Client: The target is a GIY-YIG nuclease family protein from Rhodobacterales.

Target sequence: MAIDRRAARAAWKQRDEIWTIYAARTGGQVWVGVTRDVEAIRNRLSFTLRMQDCRTKGMQAAWDGNLEIEALEELDPTLSPMARRDTAQERRDHWCETLGATAIEA

Starting nanobody, numbered sequentially along the chain: EVQLVESGGGLVQTGGSLRLSCTASGSISRVIAMGWYRQVPGTQYELVAGIRRDGRIKYEDSVKGRFTISRDNAKNTLYLQMNSLKPEDTGMYYCAGLFEGQPSLSWGQGTQVTVSS

In silico complex, binder last:
Amino acid sequence: MAIDRRAARAAWKQRDEIWTIYAARTGGQVWVGVTRDVEAIRNRLSFTLRMQDCRTKGMQAAWDGNLEIEALEELDPTLSPMARRDTAQERRDHWCETLGATAIEA
Amino acid sequence: EVQLVESGGGLVQTGGSLRLSCTASGSISRVIAMGWYRQVPGTQYELVAGIRRDGRIKYEDSVKGRFTISRDNAKNTLYLQMNSLKPEDTGMYYCAGLFEGQPSLSWGQGTQVTVSS
């Protein structure tokens, strides 16, 4: 069945491109970013904060020894690559407004 | 993605020493930072020691003066010299590294350190 093979290929490709809008919280402040892997971002931010080398604007200065990561929204995996990039930025900015957060630049 | 492989763990008596090694599949001269985590039974993962590209080193307070982190860029290897070992140092030790052009932290599979009384 041709539809099954196309659907399987699309699902396989889309799984690798599931983008998530996330919030990072430390020191009473909130940042919002986009990631393909929430656990990878948790580990990266935690490691760089502990090494005093976090490059996210303002985060190192705010760090209080605790870091919380929350997944806010998964983007539609059927979006084209360009539409996904545009949608990710729009959704990140929406969540920044909603939470009073600093945007994490790509 | 850079792969990390640890070695050098084992069983040692209190007061003894071990040297852990972590070999990377790529050049560590371009690493942003590397370090050693441990998971002591009943605890969360803790960063024990880390070294930045610029050479700045961080140690957990409980290991300062006993552990020494170093790297050999020519061998693509990170070391942790552990002296004056105590039973509370028992745990699984993991090498971790953040490399240029890689969004994810690389982790090794870990090497067991057991310190007997």
């Amino acid at each position: 069945m041709a539809i099954d093979r196309r659907a399987a290929r699309a699902a396989w490709k889309q799984r690798d491109e599931i983008w998530t809008i996330y919030a990072a919280r430390t020191g009473g402040q909130v940042w919002v970013g986009v990631t393909r892997d929430v656990e990878a971002i948790r580990n990266r931010l935690s490691f760089t904060l502990r090494m005093q080398d976090c490059r996210t604007k303002g985060m190192q200065a705010a760090w209080d020894g605790n870091l919380e990561i929350e997944a806010l929204e998964e983007l539609d995996p059927t979006l084209s690559p360009m539409a996904r990039r545009d949608t990710a930025q729009e959704r990140r900015d929406h969540w920044c407004e909603t939470l009073g957060a600093t945007a994490i630049e790509a | 993605e850079v792969q990390l492989v640890e070695s050098g763990g084992g069983l040692v008596q209190t007061g003894g020493s071990l040297r852990l090694s972590c070999t990377a599949s790529g050049s560590i001269s371009r690493v942003i930072a590397m370090g050693w985590y441990r998971q002591v039974p009943g605890t969360q993962y803790e960063l024990v020691a880390g070294i930045r590209r610029d050479g700045r080193i961080k140690y957990e307070d409980s290991v300062k003066g006993r552990f020494t982190i170093s790297r050999d860029n020519a061998k693509n290897t990170l070391y942790l010299q552990m002296n004056s070992l105590k039973p509370e140092d028992t745990g699984m030790y993991y090498c971790a590294g953040l490399f240029e052009g890689q969004p994810s932290l690389s982790w090794g599979q870990g090497t067991q350190v057991t310190v007997s009384s």

Consultant: Every structure and change in binding here is a computed prediction, not a measurement.

Client: The first round swaps the binder's alanine 96 to phenylalanine and proline 103 to tryptophan. Ala96 grazes target Phe47, and Pro103's backbone hydrogen-bonds to target Arg44. Are these swaps predicted to harm or help the complex?

Consultant: Harm it, badly. No reliable binding arrangement emerges, so the starting design remains the running best. Either large ring might crowd the binder's CDR3 loop.

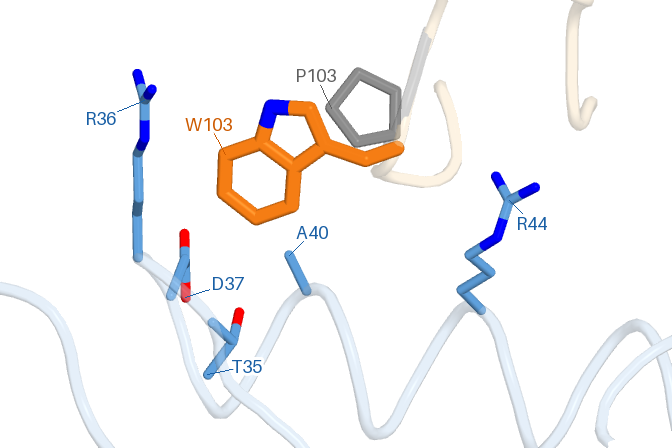
Proline 103 to tryptophan near target Ala40 and Arg44, overlaid on the earlier pose, with the old side chain gray, the new one orange and target residues blue. Throughout, dashed lines are the polar contacts of just the one model drawn; some don't hold up in repeat predictions, and the text doesn't count them.

Client: Next come alanine 96 to proline and leucine 105 to phenylalanine. Besides Ala96's light contact, Leu105 rests against target Asn43 and Phe47. Is complex formation predicted to be favoured or disfavoured?

Consultant: Strongly disfavoured, with no dependable pose, so neither stays. Proline could distort the strand leading into CDR3, or phenylalanine may fit poorly where leucine sits.

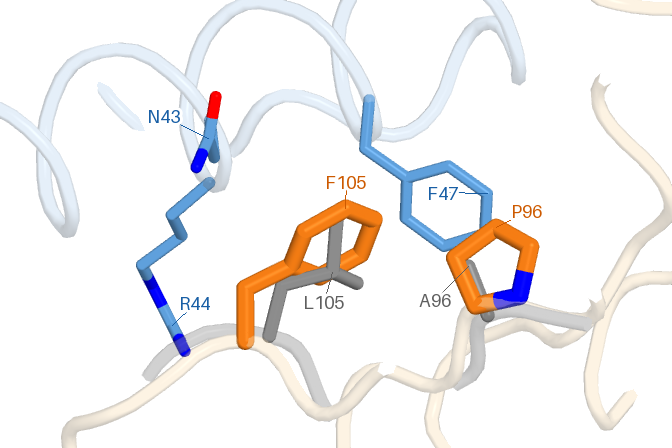
Leucine 105 to phenylalanine and alanine 96 to proline, overlaid on the earlier pose by target Asn43, Arg44 and Phe47.

Client: Take arginine 52 to serine with leucine 98 to isoleucine. In CDR2, Arg52 lies against target Met51 and Asp53, forms a salt bridge with Asp53 and hydrogen-bonds to Gln52's backbone. Leu98 contacts target Arg44 and Phe47. Would the modelled variant lose grip?

Consultant: Yes, its predicted grip loosens sharply, leaving its placement uncertain, and both are dropped. Serine lacks arginine's reach and charge, though isoleucine's different branching could matter too.

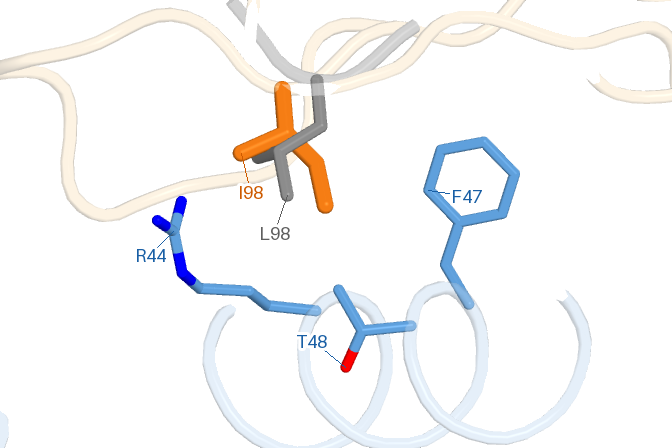
Leucine 98 to isoleucine beside target Arg44, Phe47 and Thr48.

Client: Glycine 35, in CDR1, just brushes target Phe47, and isoleucine 51 brushes target Met51. In which direction does swapping both to leucine push predicted binding?

Consultant: Far downward, with no convincing complex, so the running best stands. Glycine's lack of a side chain may leave room for the target's Phe47 ring, but this pair cannot establish that.

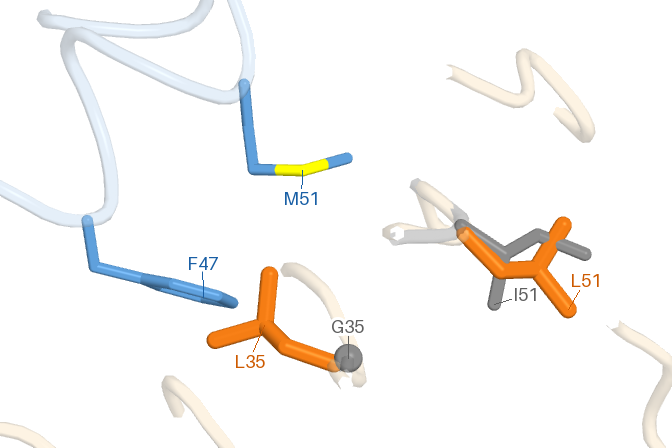
Glycine 35 and isoleucine 51 to leucine, overlaid on the earlier pose near target Phe47 and Met51.

Client: What about serine 104 to glycine and leucine 105 to alanine? Ser104 skims target Ala40, while Leu105 meets target Asn43 and Phe47. Harmful or helpful in the prediction?

Consultant: Very harmful. The binder finds no trustworthy position, and the pair is discarded. Alanine probably gives up useful hydrophobic surface, and glycine may make the loop floppier.

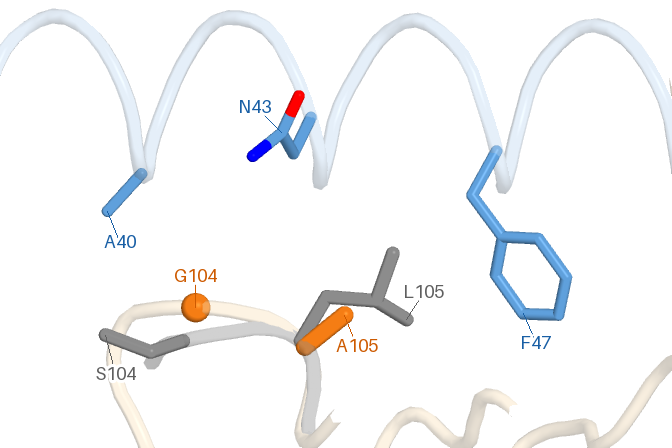
Leucine 105 to alanine and serine 104 to glycine, overlaid on the earlier pose by target Ala40, Asn43 and Phe47.

Client: Now proline 103 to glutamate and serine 104 to alanine, where the old residues offer a backbone bond to target Arg44 and a faint touch on target Ala40. Do the predictions favour or disfavour the complex?

Consultant: They favour it, and this becomes the running best. Glu103 keeps the backbone bond and adds packing against target Ile41, while Ala104 still only skims Ala40. The extra packing may help, as might a negative charge near the target's arginines, but neither swap can be credited alone.

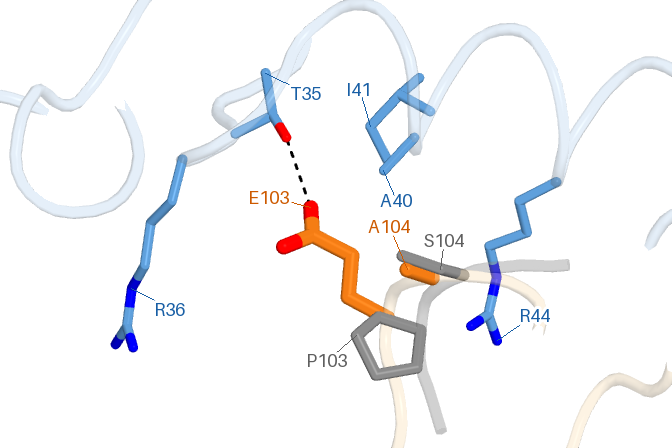
Proline 103 to glutamate and serine 104 to alanine near target Ala40, Ile41 and Arg44.

Client: The next round has isoleucine 32 to glutamine and glycine 35 to proline. The old residues sit at the fringes of target Asp53 and Phe47, respectively. Would this variant be expected to lose grip?

Consultant: Yes, a great deal. No credible pose is predicted, so both are set aside. Proline may disrupt the binder's strand at 35, while glutamine's effect cannot be separated out.

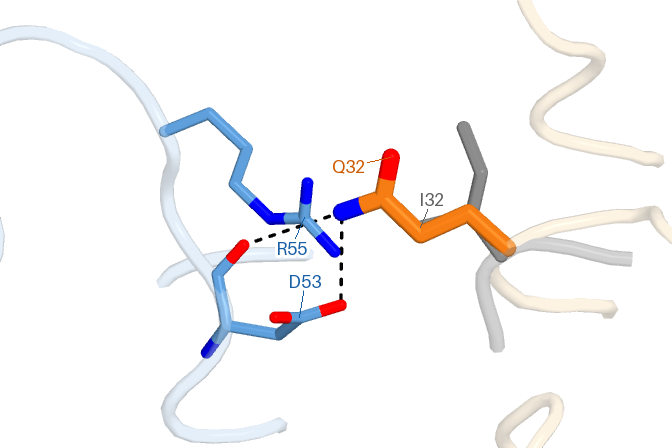
Isoleucine 32 to glutamine near target Asp53 and Arg55.

Client: Consider arginine 52 to valine and glutamate 103 to threonine. Arg52 engages target Met51, Gln52 and Asp53, and Glu103 engages target Ile41 and Arg44. Which way does predicted binding move?

Consultant: It stays about level, and the running best is unchanged. Val52 still leans on Met51 and Asp53 without the polar bonds, Thr103 only grazes target Ala40 and Arg44, and binder Leu98 slips off target Phe47. However, binder Arg56 takes over the bond to Gln52's backbone and the salt bridge to Asp53, which plausibly compensates.

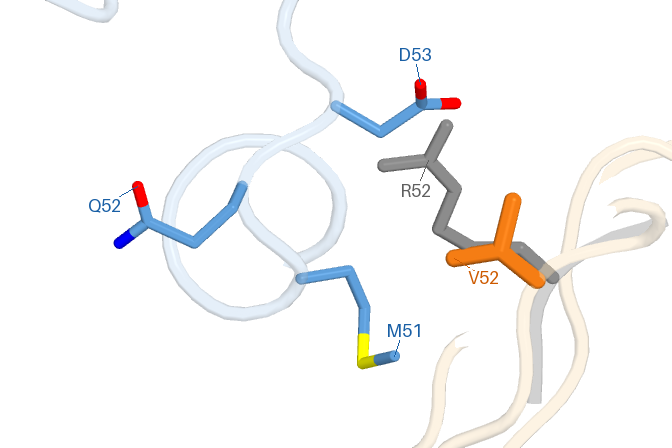
Arginine 52 to valine beside target Met51, Gln52 and Asp53.

Client: Then glycine 35 to arginine and glycine 50 to tyrosine. These glycines make only glancing contact with target Phe47 and Met51, respectively. Is the modelled effect harmful or helpful?

Consultant: Severely harmful, with no well-defined complex, so the glycines stay. Bulky side chains may fill space that the target's helix needs.

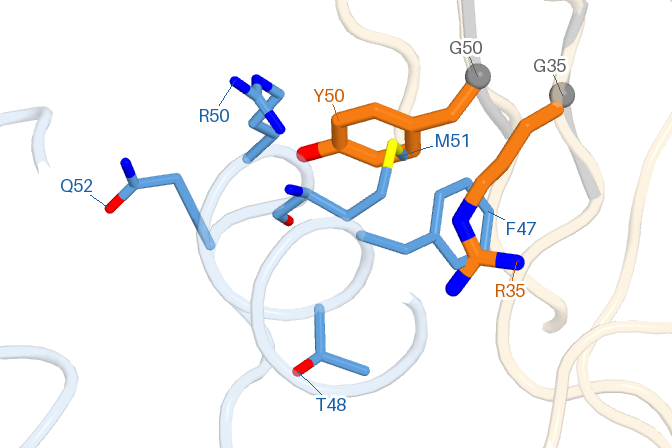
Glycine 35 to arginine and glycine 50 to tyrosine, overlaid on the earlier pose near target Phe47 and Met51.

Client: Arginine 56, in CDR2, hardly reaches target Met51 in the running best. Is complex formation predicted to be favoured or disfavoured by arginine 56 to tryptophan?

Consultant: Favoured, and Trp56 is carried forward. It lies against target Met51 and Gln52, and its broad ring probably shields the greasy methionine from water. The gain comes even though binder Lys58 leaves Met51 and binder Gln102 loses its backbone bond to target Arg44.

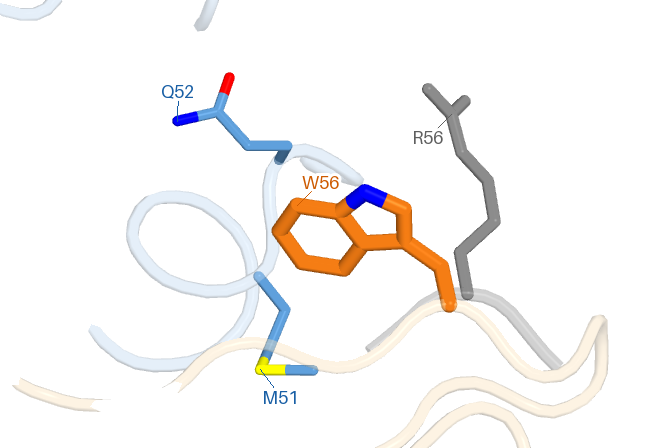
Arginine 56 to tryptophan beside target Met51 and Gln52.

Client: Lysine 58 now rests on target Arg50. With lysine 58 to alanine, would the binder be expected to lose grip?

Consultant: No, the predicted grip stays about the same, and lysine is retained. Ala58 only brushes target Arg50 and Met51, suggesting that the long side chain contributes little overall.

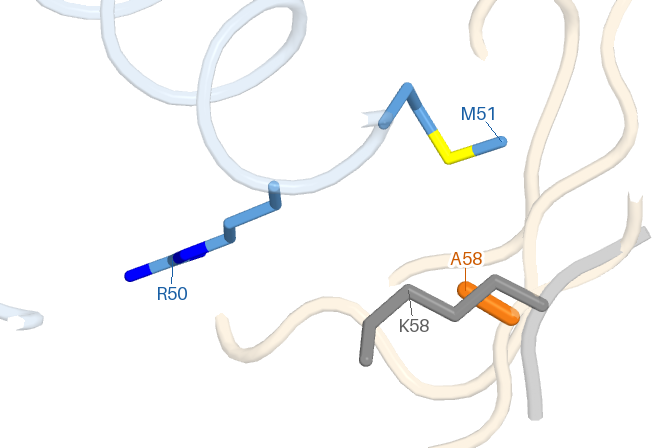
Lysine 58 to alanine near target Arg50 and Met51.

Client: Alanine 33, in CDR1, sits against target Phe47. In which direction does alanine 33 to proline push computed binding?

Consultant: Downward, so alanine stays. Pro33 contacts target Phe47 and Met51, and binder Lys58 regains Met51, but binder Leu98 loses Phe47. The rigid ring may disturb the fit around that phenylalanine, outweighing the added contacts.

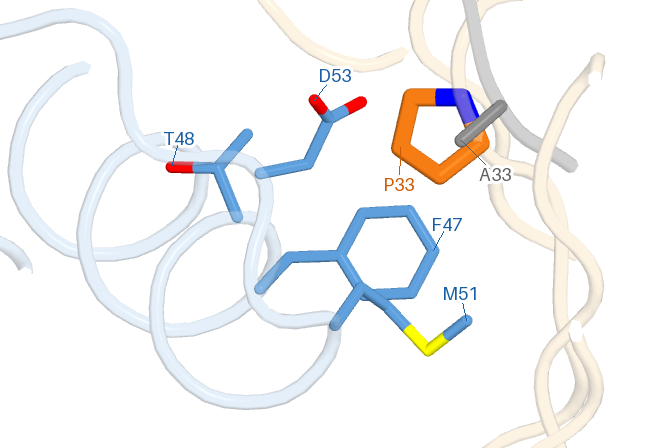
Alanine 33 to proline beside target Phe47 and Met51.

Client: Next are lysine 58 to valine and glutamate 103 to proline. Lys58 touches target Arg50, and Glu103's contact is now its backbone bond to target Arg44. Are they predicted to harm or help?

Consultant: Neither; they are roughly neutral and not adopted. Val58 meets target Met51, as does binder Ala33. Pro103 preserves the bond to Arg44, and binder Gln102 recovers its own. A backbone bond needs no particular side chain, which may explain why proline serves here.

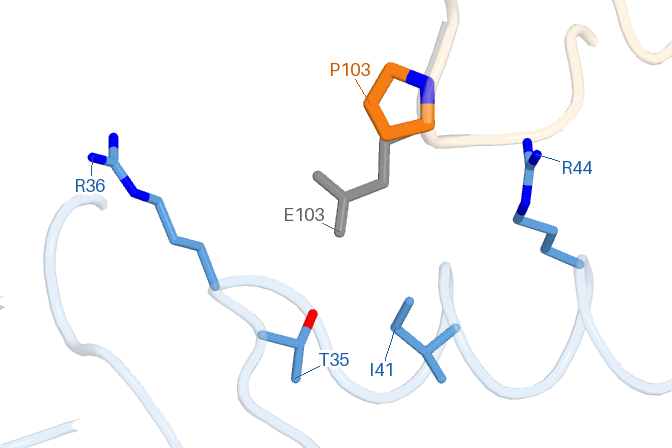
Glutamate 103 to proline near target Ile41 and Arg44.

Client: What about arginine 52 to serine alone? Arg52 currently hydrogen-bonds to the backbones of target Met51 and Gln52 and lies against Met51 and Asp53. Is the modelled complex favoured or disfavoured?

Consultant: Disfavoured, so arginine remains. Ser52 scarcely reaches Met51, and renewed packing of binder Glu103 on target Ile41 does not make up for it. The earlier valine variant kept the packing and had Arg56 to supply polar bonds; this one has neither, which likely explains the difference.

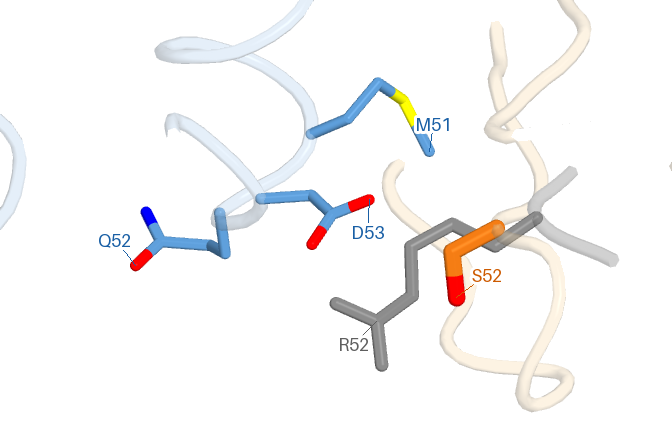
Arginine 52 to serine near target Met51, Gln52 and Asp53.

Client: Now glycine 35 to alanine with arginine 52 to glycine. Gly35 borders target Phe47, and Arg52 holds the target stretch from Met51 to Asp53. Would the predicted grip loosen?

Consultant: Yes, drastically, with no reliable pose, and both are rejected. Stripping away Arg52's side chain is a likely contributor, so whether alanine alone fits at 35 remains open.

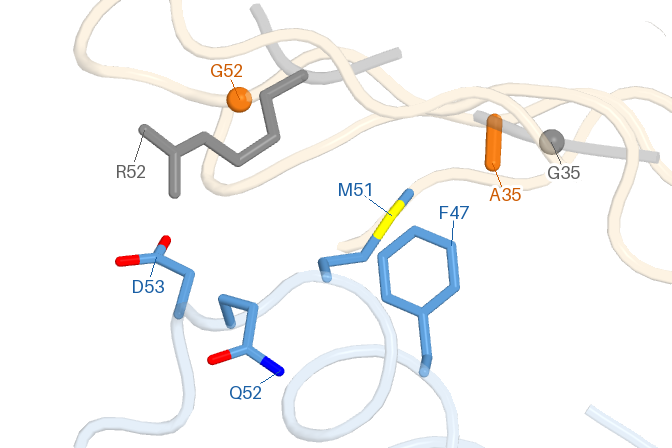
Arginine 52 to glycine and glycine 35 to alanine near target Phe47, Met51, Gln52 and Asp53.

Client: Take isoleucine 32 to arginine and leucine 98 to histidine. Ile32 grazes target Asp53, and Leu98 lies against target Arg44 and Phe47. Where do these push predicted binding?

Consultant: Upward, making a new running best. Arg32 forms a salt bridge with Asp53 and hydrogen-bonds to its backbone. It also rests against target Arg55, despite their like charges. His98 keeps leucine's contacts and adds target Thr48. Charge pairing and a flat, polar ring both look useful, though their shares are unknown.

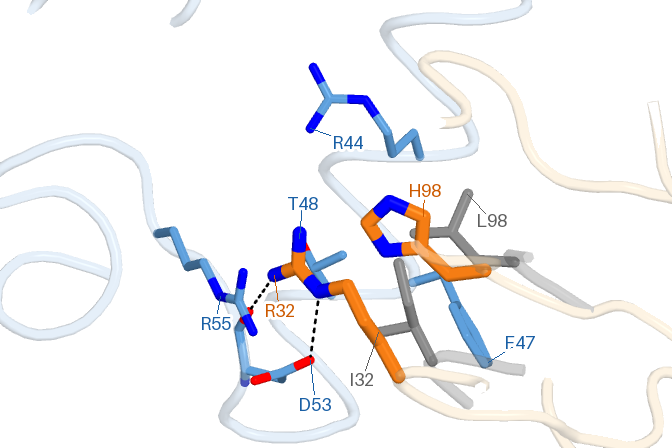
Leucine 98 to histidine and isoleucine 32 to arginine beside target Arg44, Phe47, Thr48, Asp53 and Arg55.

Client: What of arginine 52 to glutamate and histidine 98 to arginine? Arg52 engages target Met51, Gln52 and Asp53, and His98 touches target Arg44, Phe47 and Thr48. Is the predicted effect harmful or helpful?

Consultant: Very harmful, with no dependable complex, so neither is kept. Each swap could create repulsion: Glu52 with target Asp53, and Arg98 with target Arg44.

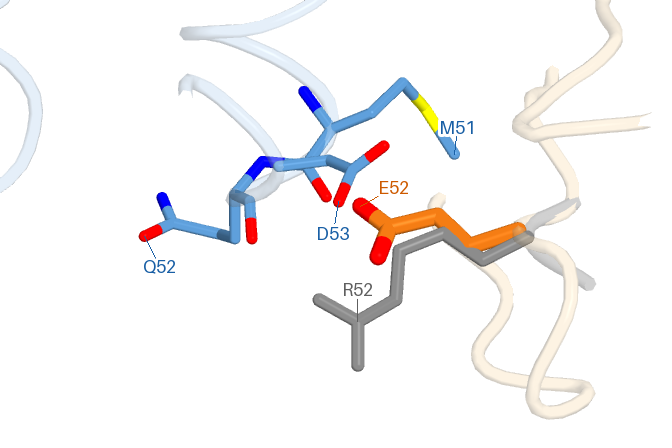
Arginine 52 to glutamate, overlaid on the earlier pose near target Met51, Gln52 and Asp53.

Client: Which design is best overall?

Consultant: The one carrying Arg32, Trp56, His98, Glu103 and Ala104. It is predicted to bind far better than the start, with a confidently modelled interface.

Its sequence: EVQLVESGGGLVQTGGSLRLSCTASGSISRVRAMGWYRQVPGTQYELVAGIRRDGWIKYEDSVKGRFTISRDNAKNTLYLQMNSLKPEDTGMYYCAGHFEGQEALSWGQGTQVTVSS

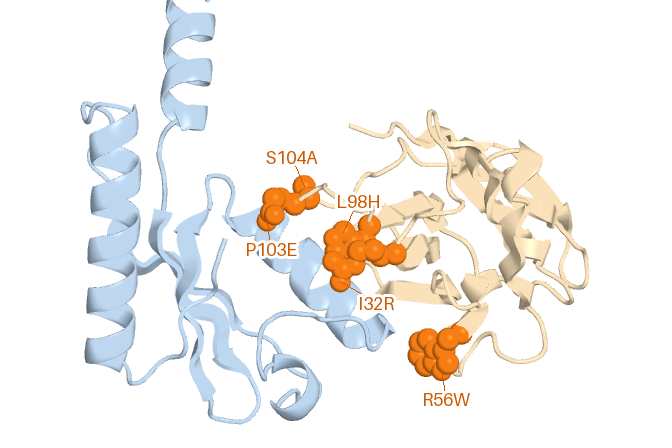
The whole final complex, with the target pale blue, the binder pale orange and side chains that differ from the start as orange spheres.

Client: What does this target want from a binder?

Consultant: The predictions favour a snug, largely hydrophobic seat for the target's helical Phe47 and Met51. Binder Ala33, Tyr37, Leu47, His98 and Leu105 surround Phe47, and a broad aromatic at binder position 56 covers Met51. Further along the helix, binder Leu105 and Trp107 meet target Asn43, and the backbone at binder position 103 bonds to target Arg44.

At the neighbouring target loop, they favour long, charged side chains: binder Arg52 bonding to the backbone, Arg32 pairing with target Asp53, and Glu100 with target Arg55. Binder positions 58 and 103 appear tolerant.

They argue against proline at binder position 33 and serine at 52. With less certainty, since these swaps come only in pairs, they also discourage replacing the binder's Gly35, Gly50, Ala96 or Leu105, or placing like charges against target Asp53 and Arg44.